# Designing an antibody Fv against a bacterial DUF3173 family protein

The target, a DUF3173 family protein: MYKQIINKDDLVKLGYSDYMAKEIIRLSRLYMLQCGHRYYESRKVSTVPVIAISEILGFELKIKED

The starting Fv, numbered sequentially along each chain: VH: QVQLKQSGAELVRPGASVKLSCKASGYTFTSKFINWLKKRPGQGLEWIARIDPGKGKAYYNENFKDKATLTAEKSSSNVYMQLSSLTSEDSAVYFCARLLFIVDDGLGVSLDVWGTGTTVTVSS VL: DIVMTQSQKFMSTSGGDRVSITCKTSQNDDNYRAWFQQKPGQSPKLLIYSTSNRYTGVSDRFTGSGSGTEFIFTISYAQSEDLADYFCHQIYDRHYTFGAGTKLELK

A model of the two together, with the target as the first chain:
């Protein structure tokens, strides 16, 4: 199964730097807000849907579950 | 080559409605949000609303929810904004602009491509 | 709401000088901040995104900087083609806010 919800550490494991992983999560949270999901207004939310990451990066991201 | 082409100037009477158009070209129309913004002299731009052209779903600034209605027409790659119950406060230049998530030398997000604006004049 | 203030409505240049425009926000949030140029009769053009990143094709004469509630747009040496309106903008969650603009004029 592929992960549907992604955190910073998942991205670091894929080879992104800590800075880039953090920025990807911030951008993905912002994407969800543009889609009207006000849940992401909370700065405590540290995970985002994989589909949001795929939309901002421009390719389909697939991360296997452990 | 990415372009947003806006409809021409409008001269309208108080109480009327007007429908402005924004035609996108040079990219996949359904892949990016389109925003509408209002500019009056001496003031900063005001964000009105954005639309997901793929889903046809729009999201509004609370201050404009009773003023503006956004629609999208996929077949023509057009976004429309209807302004209702016009008053002199609605006299402005209205822009459409594309929201882009940028993955280049640095990550970001901004309004990267804008239309040239449509002037609406509400005469009394 | 977040308010963005450009206290300078007008700036003058005699050409070749360094011009700096300041934008202040009502909240201390480092969000996606941008600078735009708009010439008469033209659409706004994105120059700087994420505070300091130049958009594709933008001259390295244009720089952005700042942190906290203050960020700055700088033209390292102003040219006649730079005569335009410059406005700041930011995206903070669902909020899109804009400065009122600063018009760069010939002295």
């Amino acid at each position: 199964m592929y992960k549907q919800i992604i955190n910073k550490d998942d991205l670091v494991k894929l080879g992104y730097s800590d800075y880039m992983a953090k920025e990807i999560i911030r951008l993905s949270r912002l994407y969800m807000l543009q889609c009207g999901h006000r849940y992401y207004e909370s700065r405590k939310v540290s995970t985002v849907p994989v589909i949001a990451i795929s939309e901002i990066l421009g390719f389909e991201l697939k991360i296997k579950e452990d | 080559q990415v372009q947003l082409k806006q409809s021409g100037a409008e001269l309208v009477r108080p109480g009327a409605s007007v429908k402005l158009s924004c035609k996108a070209s040079g990219y996949t129309f359904t892949s990016k949000f389109i925003n509408w913004l209002k500019k009056r002299p001496g003031q900063g731009l005001e964000w009105i609303a954005r639309i997901d052209p793929g889903k046809g779903k729009a999201y509004y600034n609370e201050n404009f929810k009773d003023k503006a209605t956004l629609t999208a027409e996929k077949s023509s790659s057009n976004v429309y904004m209807q302004l209702s119950s016009l008053t002199s406060e609605d006299s402005a230049v209205y822009f459409c602009a594309r929201l882009l998530f940028i993955v280049d030398d640095g990550l970001g997000v901004s309004l990267d491509v804008w239309g040239t604006g449509t002037t609406v004049t509400v005469s009394s | 709401d977040i308010v963005m203030t450009q206290s300078q409505k007008f700036m003058s240049t005699s050409g070749g000088d360094r011009v700096s425009i300041t934008c202040k926000t009502s909240q201390n949030d480092d969000n996606y901040r941008a600078w735009f140029q708009q010439k008469p009769g033209q659409s706004p053009k994105l120059l700087i995104y994420s505070t300091s990143n130049r958009y594709t094709g933008v001259s390295d004469r244009f720089t952005g900087s700042g942190s906290g509630t203050e960020f700055i747009f700088t033209i390292s040496y102003a040219q006649s083609e730079d005569l335009a309106d410059y406005f700041c903008h930011q995206i903070y969650d669902r909020h899109y806010t804009f400065g009122a603009g600063t018009k760069l004029e010939l002295k």

All structures and binding effects here are computed predictions, not laboratory measurements.

## Step 1: heavy F101A/L107V

We begin with heavy F101A/L107V, and predicted binding is far weaker. In the starting design, these CDR-H3 residues cover a largely hydrophobic helical surface of the target: F101 meets L27, Y31 and I56, while L107 meets M20, E23, I24 and L27. With both shortened, the Fv has no reliable placement. Lost nonpolar contact is a likely cause, though we cannot apportion it between the swaps.

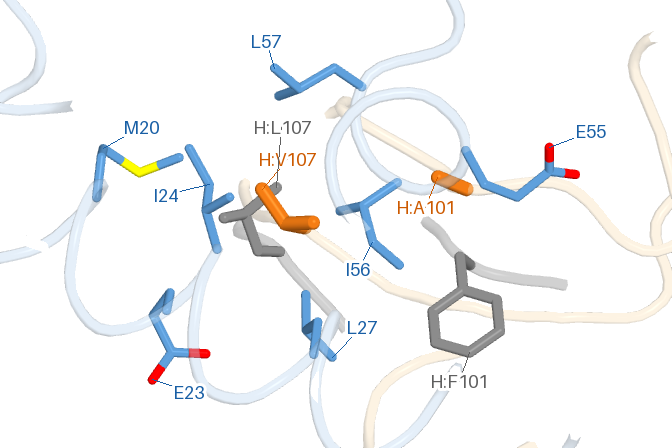
Heavy F101A/L107V beside target M20, E23, I24, L27 and E55 to L57, with old side chains gray, new ones orange and target residues blue. In every panel, a dashed line is a polar contact in that particular model; the description keeps to bonds found in a majority of the models.

## Step 2: heavy L99S and light Y92W

Pairing heavy L99S with light Y92W has a negative predicted effect. Heavy L99, in CDR-H3, rests against the target's Q34, and light Y92, in CDR-L3, against its R43. Neither replacement keeps a lasting contact. Heavy R50 and light D93 also lose hydrogen bonds to Q34, and light Y96 stops leaning on it, so the disturbance seems to spread.

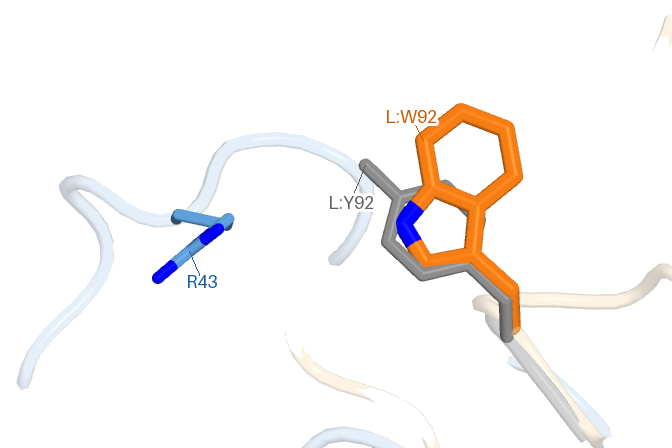
Light Y92W with target R43.

## Step 3: light R94K

With light R94K, predicted binding is essentially unchanged. This CDR-L3 arginine lies against the target's L33 and R38, forming a salt bridge to E41 while holding its positive charge near that of R38. Lysine keeps both the attraction and the repulsion, which may explain the tie. The close packing goes, as does a backbone hydrogen bond from light D30 to target R26. We keep the starting design.

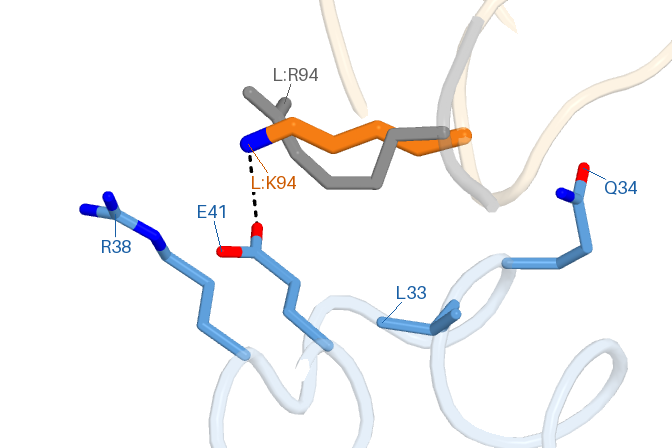
Light R94K with target L33, Q34, R38 and E41.

## Step 4: heavy Y59N and light Y96F

Next come heavy Y59N and light Y96F, whose combined predicted effect is neutral. Heavy Y59, in CDR-H2, lies over the target's C35 and G36 and hydrogen-bonds to the C35 backbone; asparagine only grazes them. In CDR-L3, phenylalanine keeps the ring against target Q34 but lacks the hydroxyl that bonded to it. These hydrogen bonds appear dispensable, although neither swap is kept.

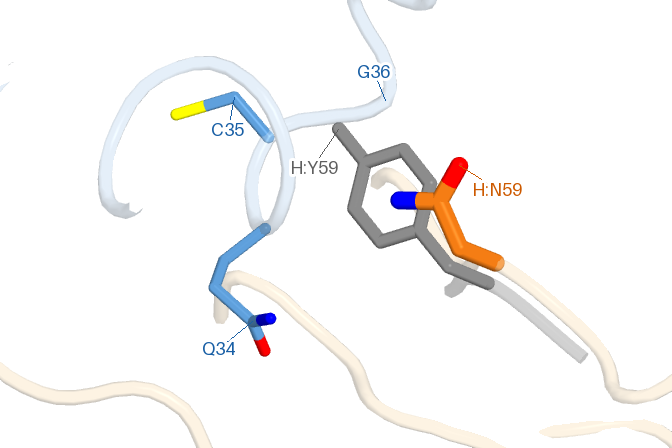
Heavy Y59N with target Q34, C35 and G36.

## Step 5: heavy F101H and light I91L

The variant with heavy F101H and light I91L is expected to be a much weaker binder. Originally, heavy F101 covers the target's L27, Y31 and I56, and light I91, in CDR-L3, touches L30. The variant yields no dependable complex. Histidine may be too polar for this patch, or leucine's different branching may fit poorly.

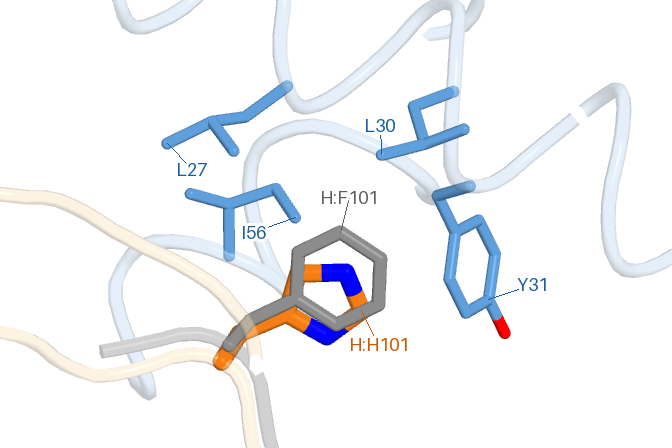
Heavy F101H with target L27, L30, Y31 and I56.

## Step 6: heavy V109Y and light I91Q

Heavy V109Y with light I91Q also makes predicted binding far weaker. Heavy V109, in CDR-H3, sits against the target's L27 and L30, sharing L30 with light I91. After the swaps, the binding arrangement is uncertain. A bulky tyrosine could crowd these leucines, and glutamine could be a poor partner for them, but we see only the joint result.

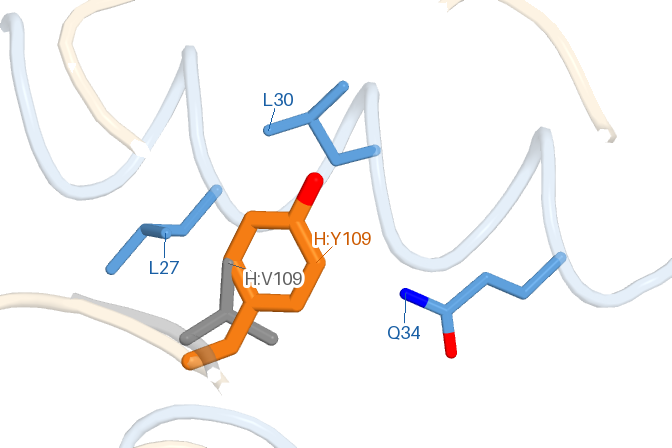
Heavy V109Y with target L27, L30 and Q34.

## Step 7: heavy L99Y and light N31F

For heavy L99Y with light N31F, the predicted effect is strongly negative. Heavy L99 starts against the target's Q34, while light N31, in CDR-L1, just brushes R26 and R43. With aromatic rings at both positions, no convincing complex emerges. Perhaps one or both lack room.

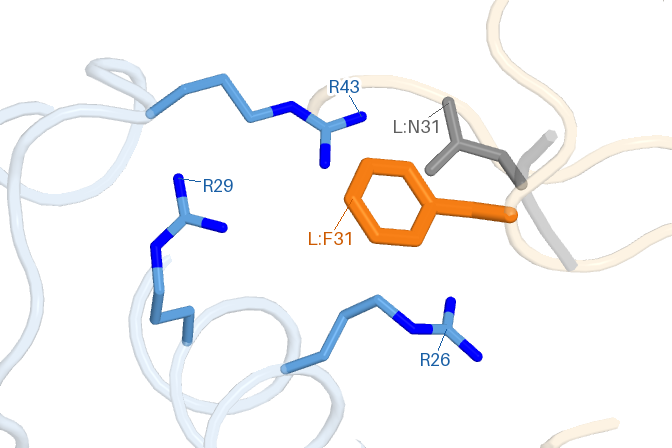
Light N31F with target R26, R29 and R43.

## Step 8: light Y32M

Light Y32M, on its own, gives weaker predicted binding. This CDR-L1 tyrosine does double duty, covering the target's L27 and L30 and hydrogen-bonding to E23. Methionine still reaches the leucines but loses that bond. Meanwhile, light I91 leaves target L30, and light D93 loses its salt bridge to R29 and its contact with L33. The rigid ring and its hydroxyl may help seat the neighboring loop.

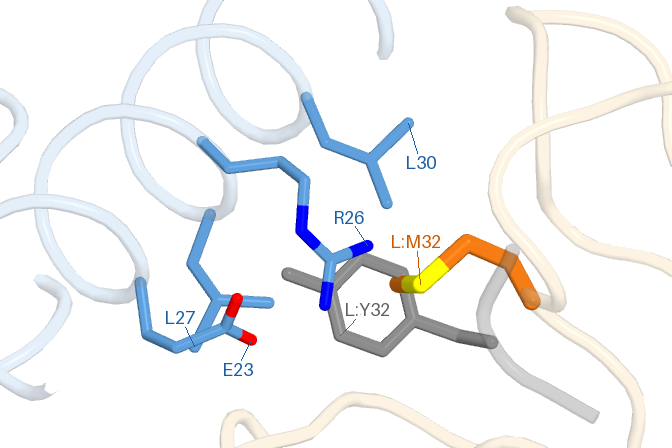
Light Y32M with target E23, R26, L27 and L30.

## Step 9: heavy F33G

With heavy F33G, the Fv is expected to be a weaker binder. The CDR-H1 ring lies across the target's Y31, Q34 and C35, and glycine offers nothing in its place. A salt bridge to target R43 also shifts from light D93 to light D29. The uncovered surface probably explains the loss, and the starting design remains the best design so far.

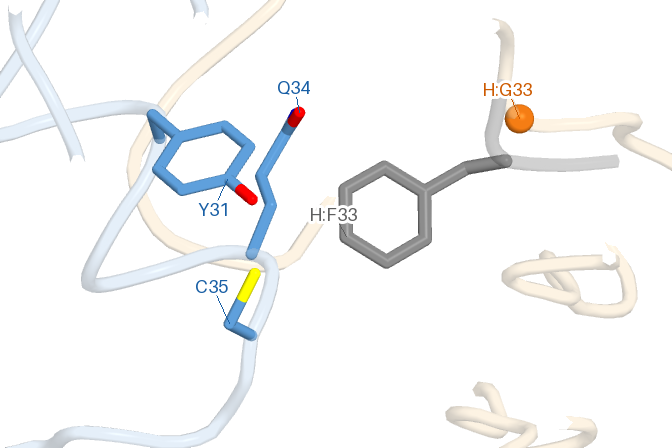
Heavy F33G with target Y31, Q34 and C35.

## Step 10: light R94T

We return to light position 94 with R94T, and predicted binding is stronger. Threonine keeps the contact with the target's L33, while giving up both the salt bridge to E41 and the positive charge beside R38. Light D30 trades its backbone hydrogen bond to target R26 for contact with R43. Recall that lysine kept the charge and brought no gain. Together, these results suggest that escaping the repulsion is worth more than the salt bridge. We carry R94T forward.

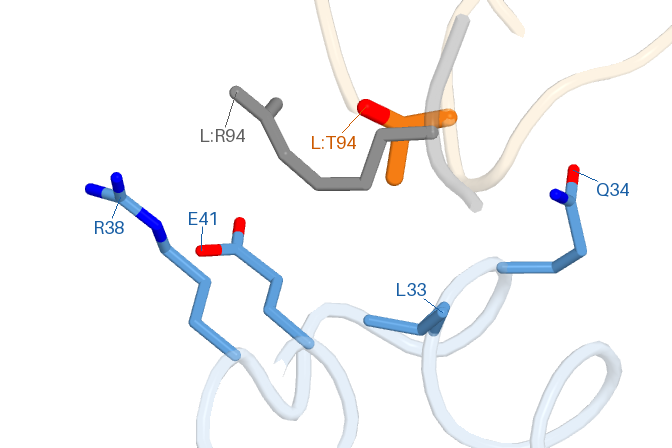
Light R94T with target L33, Q34, R38 and E41.

## Step 11: heavy G108K

Adding heavy G108K has a strongly negative predicted effect. This CDR-H3 glycine skims the target's L27, between the contact residues heavy L107 and V109. With lysine, the Fv cannot be placed reliably. A long, charged side chain may not fit here, or the loop may need a backbone shape that glycine allows.

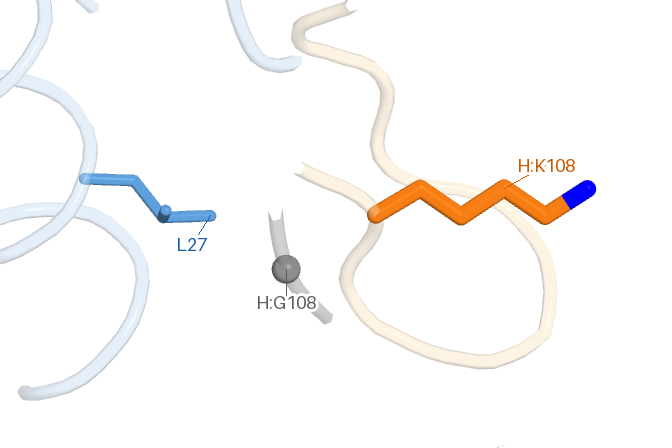
Heavy G108K with target L27.

## Step 12: heavy D104G and light N31G

Heavy D104G and light N31G together are expected to make a stronger binder than the best design so far. Heavy D104, in CDR-H3, has no persistent target contact, light N31 only brushes target R26, and neither glycine engages the target.

The changes appear elsewhere. Heavy F101 now reaches target L30, and light D30 regains its backbone hydrogen bond to R26. Heavy F33 loses target Y31, while light D30 loses its packing against R43 and light Y92 a hydrogen bond to it. The glycines may let the loops settle better, but neither can take the credit alone. Both are kept.

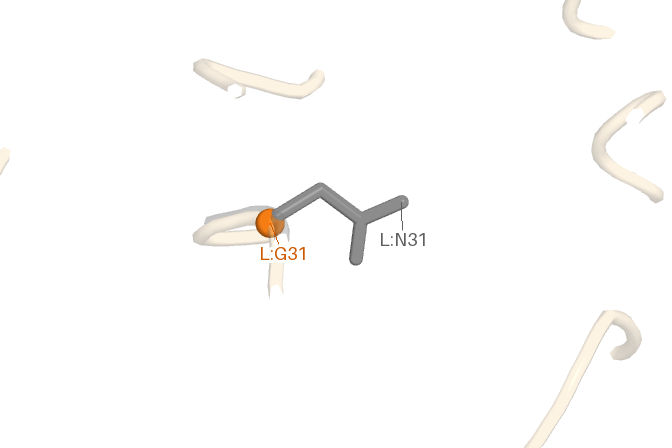
Light N31G, with no target residue near enough to be drawn.

## Step 13: heavy D52H

The predicted effect of heavy D52H is positive. The CDR-H2 aspartate makes no regular contact with the target, whereas histidine lightly touches Y31. Light Y32 also settles against target E23. A mostly neutral ring may suit the aromatic Y31 better than a carboxylate, though such modest contacts do not fully explain the gain. This becomes the best design so far.

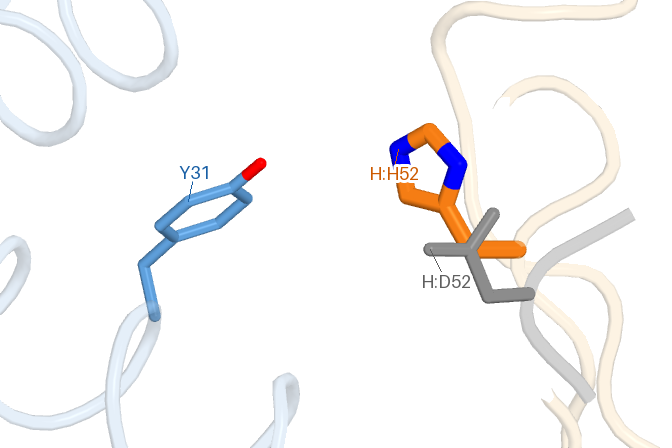
Heavy D52H with target Y31.

## Step 14: heavy R50N

After heavy R50N, predicted binding stays about the same. The CDR-H2 arginine lies against the target's Q34, hydrogen-bonding to its side chain and backbone, and the shorter asparagine scarcely reaches it. The contacts do not explain why this costs so little. We retain arginine.

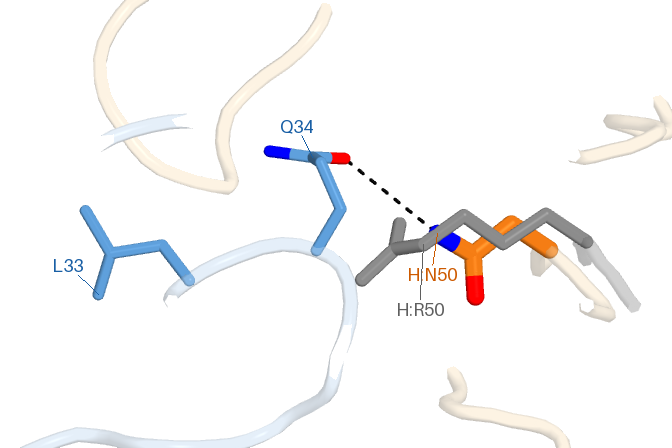
Heavy R50N with target L33 and Q34.

## Step 15: light H95V

Light H95V leaves predicted binding much as it was. Neither histidine nor valine at this CDR-L3 position holds a contact with the target, which fits the neutral result. Histidine stays.

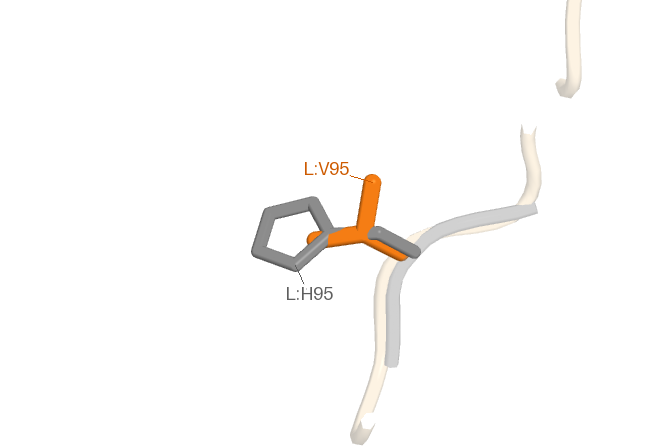
Light H95V, with no target residue within drawing range.

## The resulting design

The best design overall comes from step 13 and carries heavy D52H/D104G and light N31G/R94T. It is expected to be a far stronger binder than the starting Fv, and its interface is modelled with confidence.

Its sequence is: VH: QVQLKQSGAELVRPGASVKLSCKASGYTFTSKFINWLKKRPGQGLEWIARIHPGKGKAYYNENFKDKATLTAEKSSSNVYMQLSSLTSEDSAVYFCARLLFIVGDGLGVSLDVWGTGTTVTVSS VL: DIVMTQSQKFMSTSGGDRVSITCKTSQNDDGYRAWFQQKPGQSPKLLIYSTSNRYTGVSDRFTGSGSGTEFIFTISYAQSEDLADYFCHQIYDTHYTFGAGTKLELK

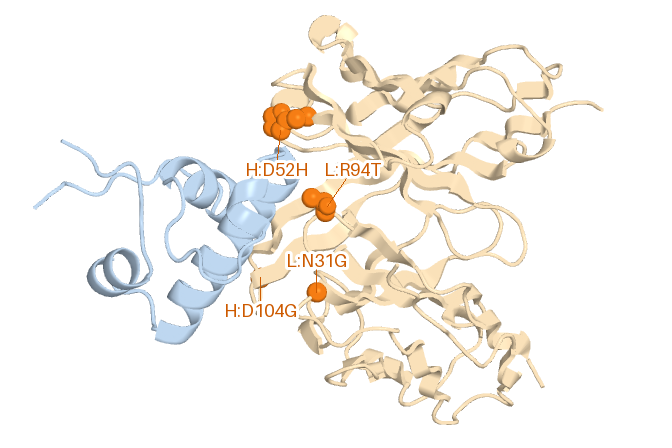
The whole final complex, with the target pale blue, the binder pale orange and side chains that differ from the start as orange spheres.

## What this target wants

The predictions favor nonpolar cover for the target's helical surface around L27 and L30, supplied by heavy F101, L107 and V109 and light I91. Every paired swap involving these positions gives much weaker predicted binding, although none isolates a residue. Single swaps support a tyrosine at light 32, reaching target E23 and the leucines, a ring at heavy 33 over target Q34 and C35, and glycine at heavy 108.

Around that core, light D93 supplies a negative charge for the target's R29 and R43. Heavy L99 is best left against target Q34, while the hydrogen bonds from heavy R50, heavy Y59 and light Y96 appear more negotiable. The predictions also favor a small, uncharged threonine at light 94, histidine at heavy 52, and glycines together at heavy 104 and light 31.

They argue against shrinking the hydrophobic core, adding bulk or polarity within it, and placing a positive charge beside the target's R38, even when that charge gains a salt bridge to E41.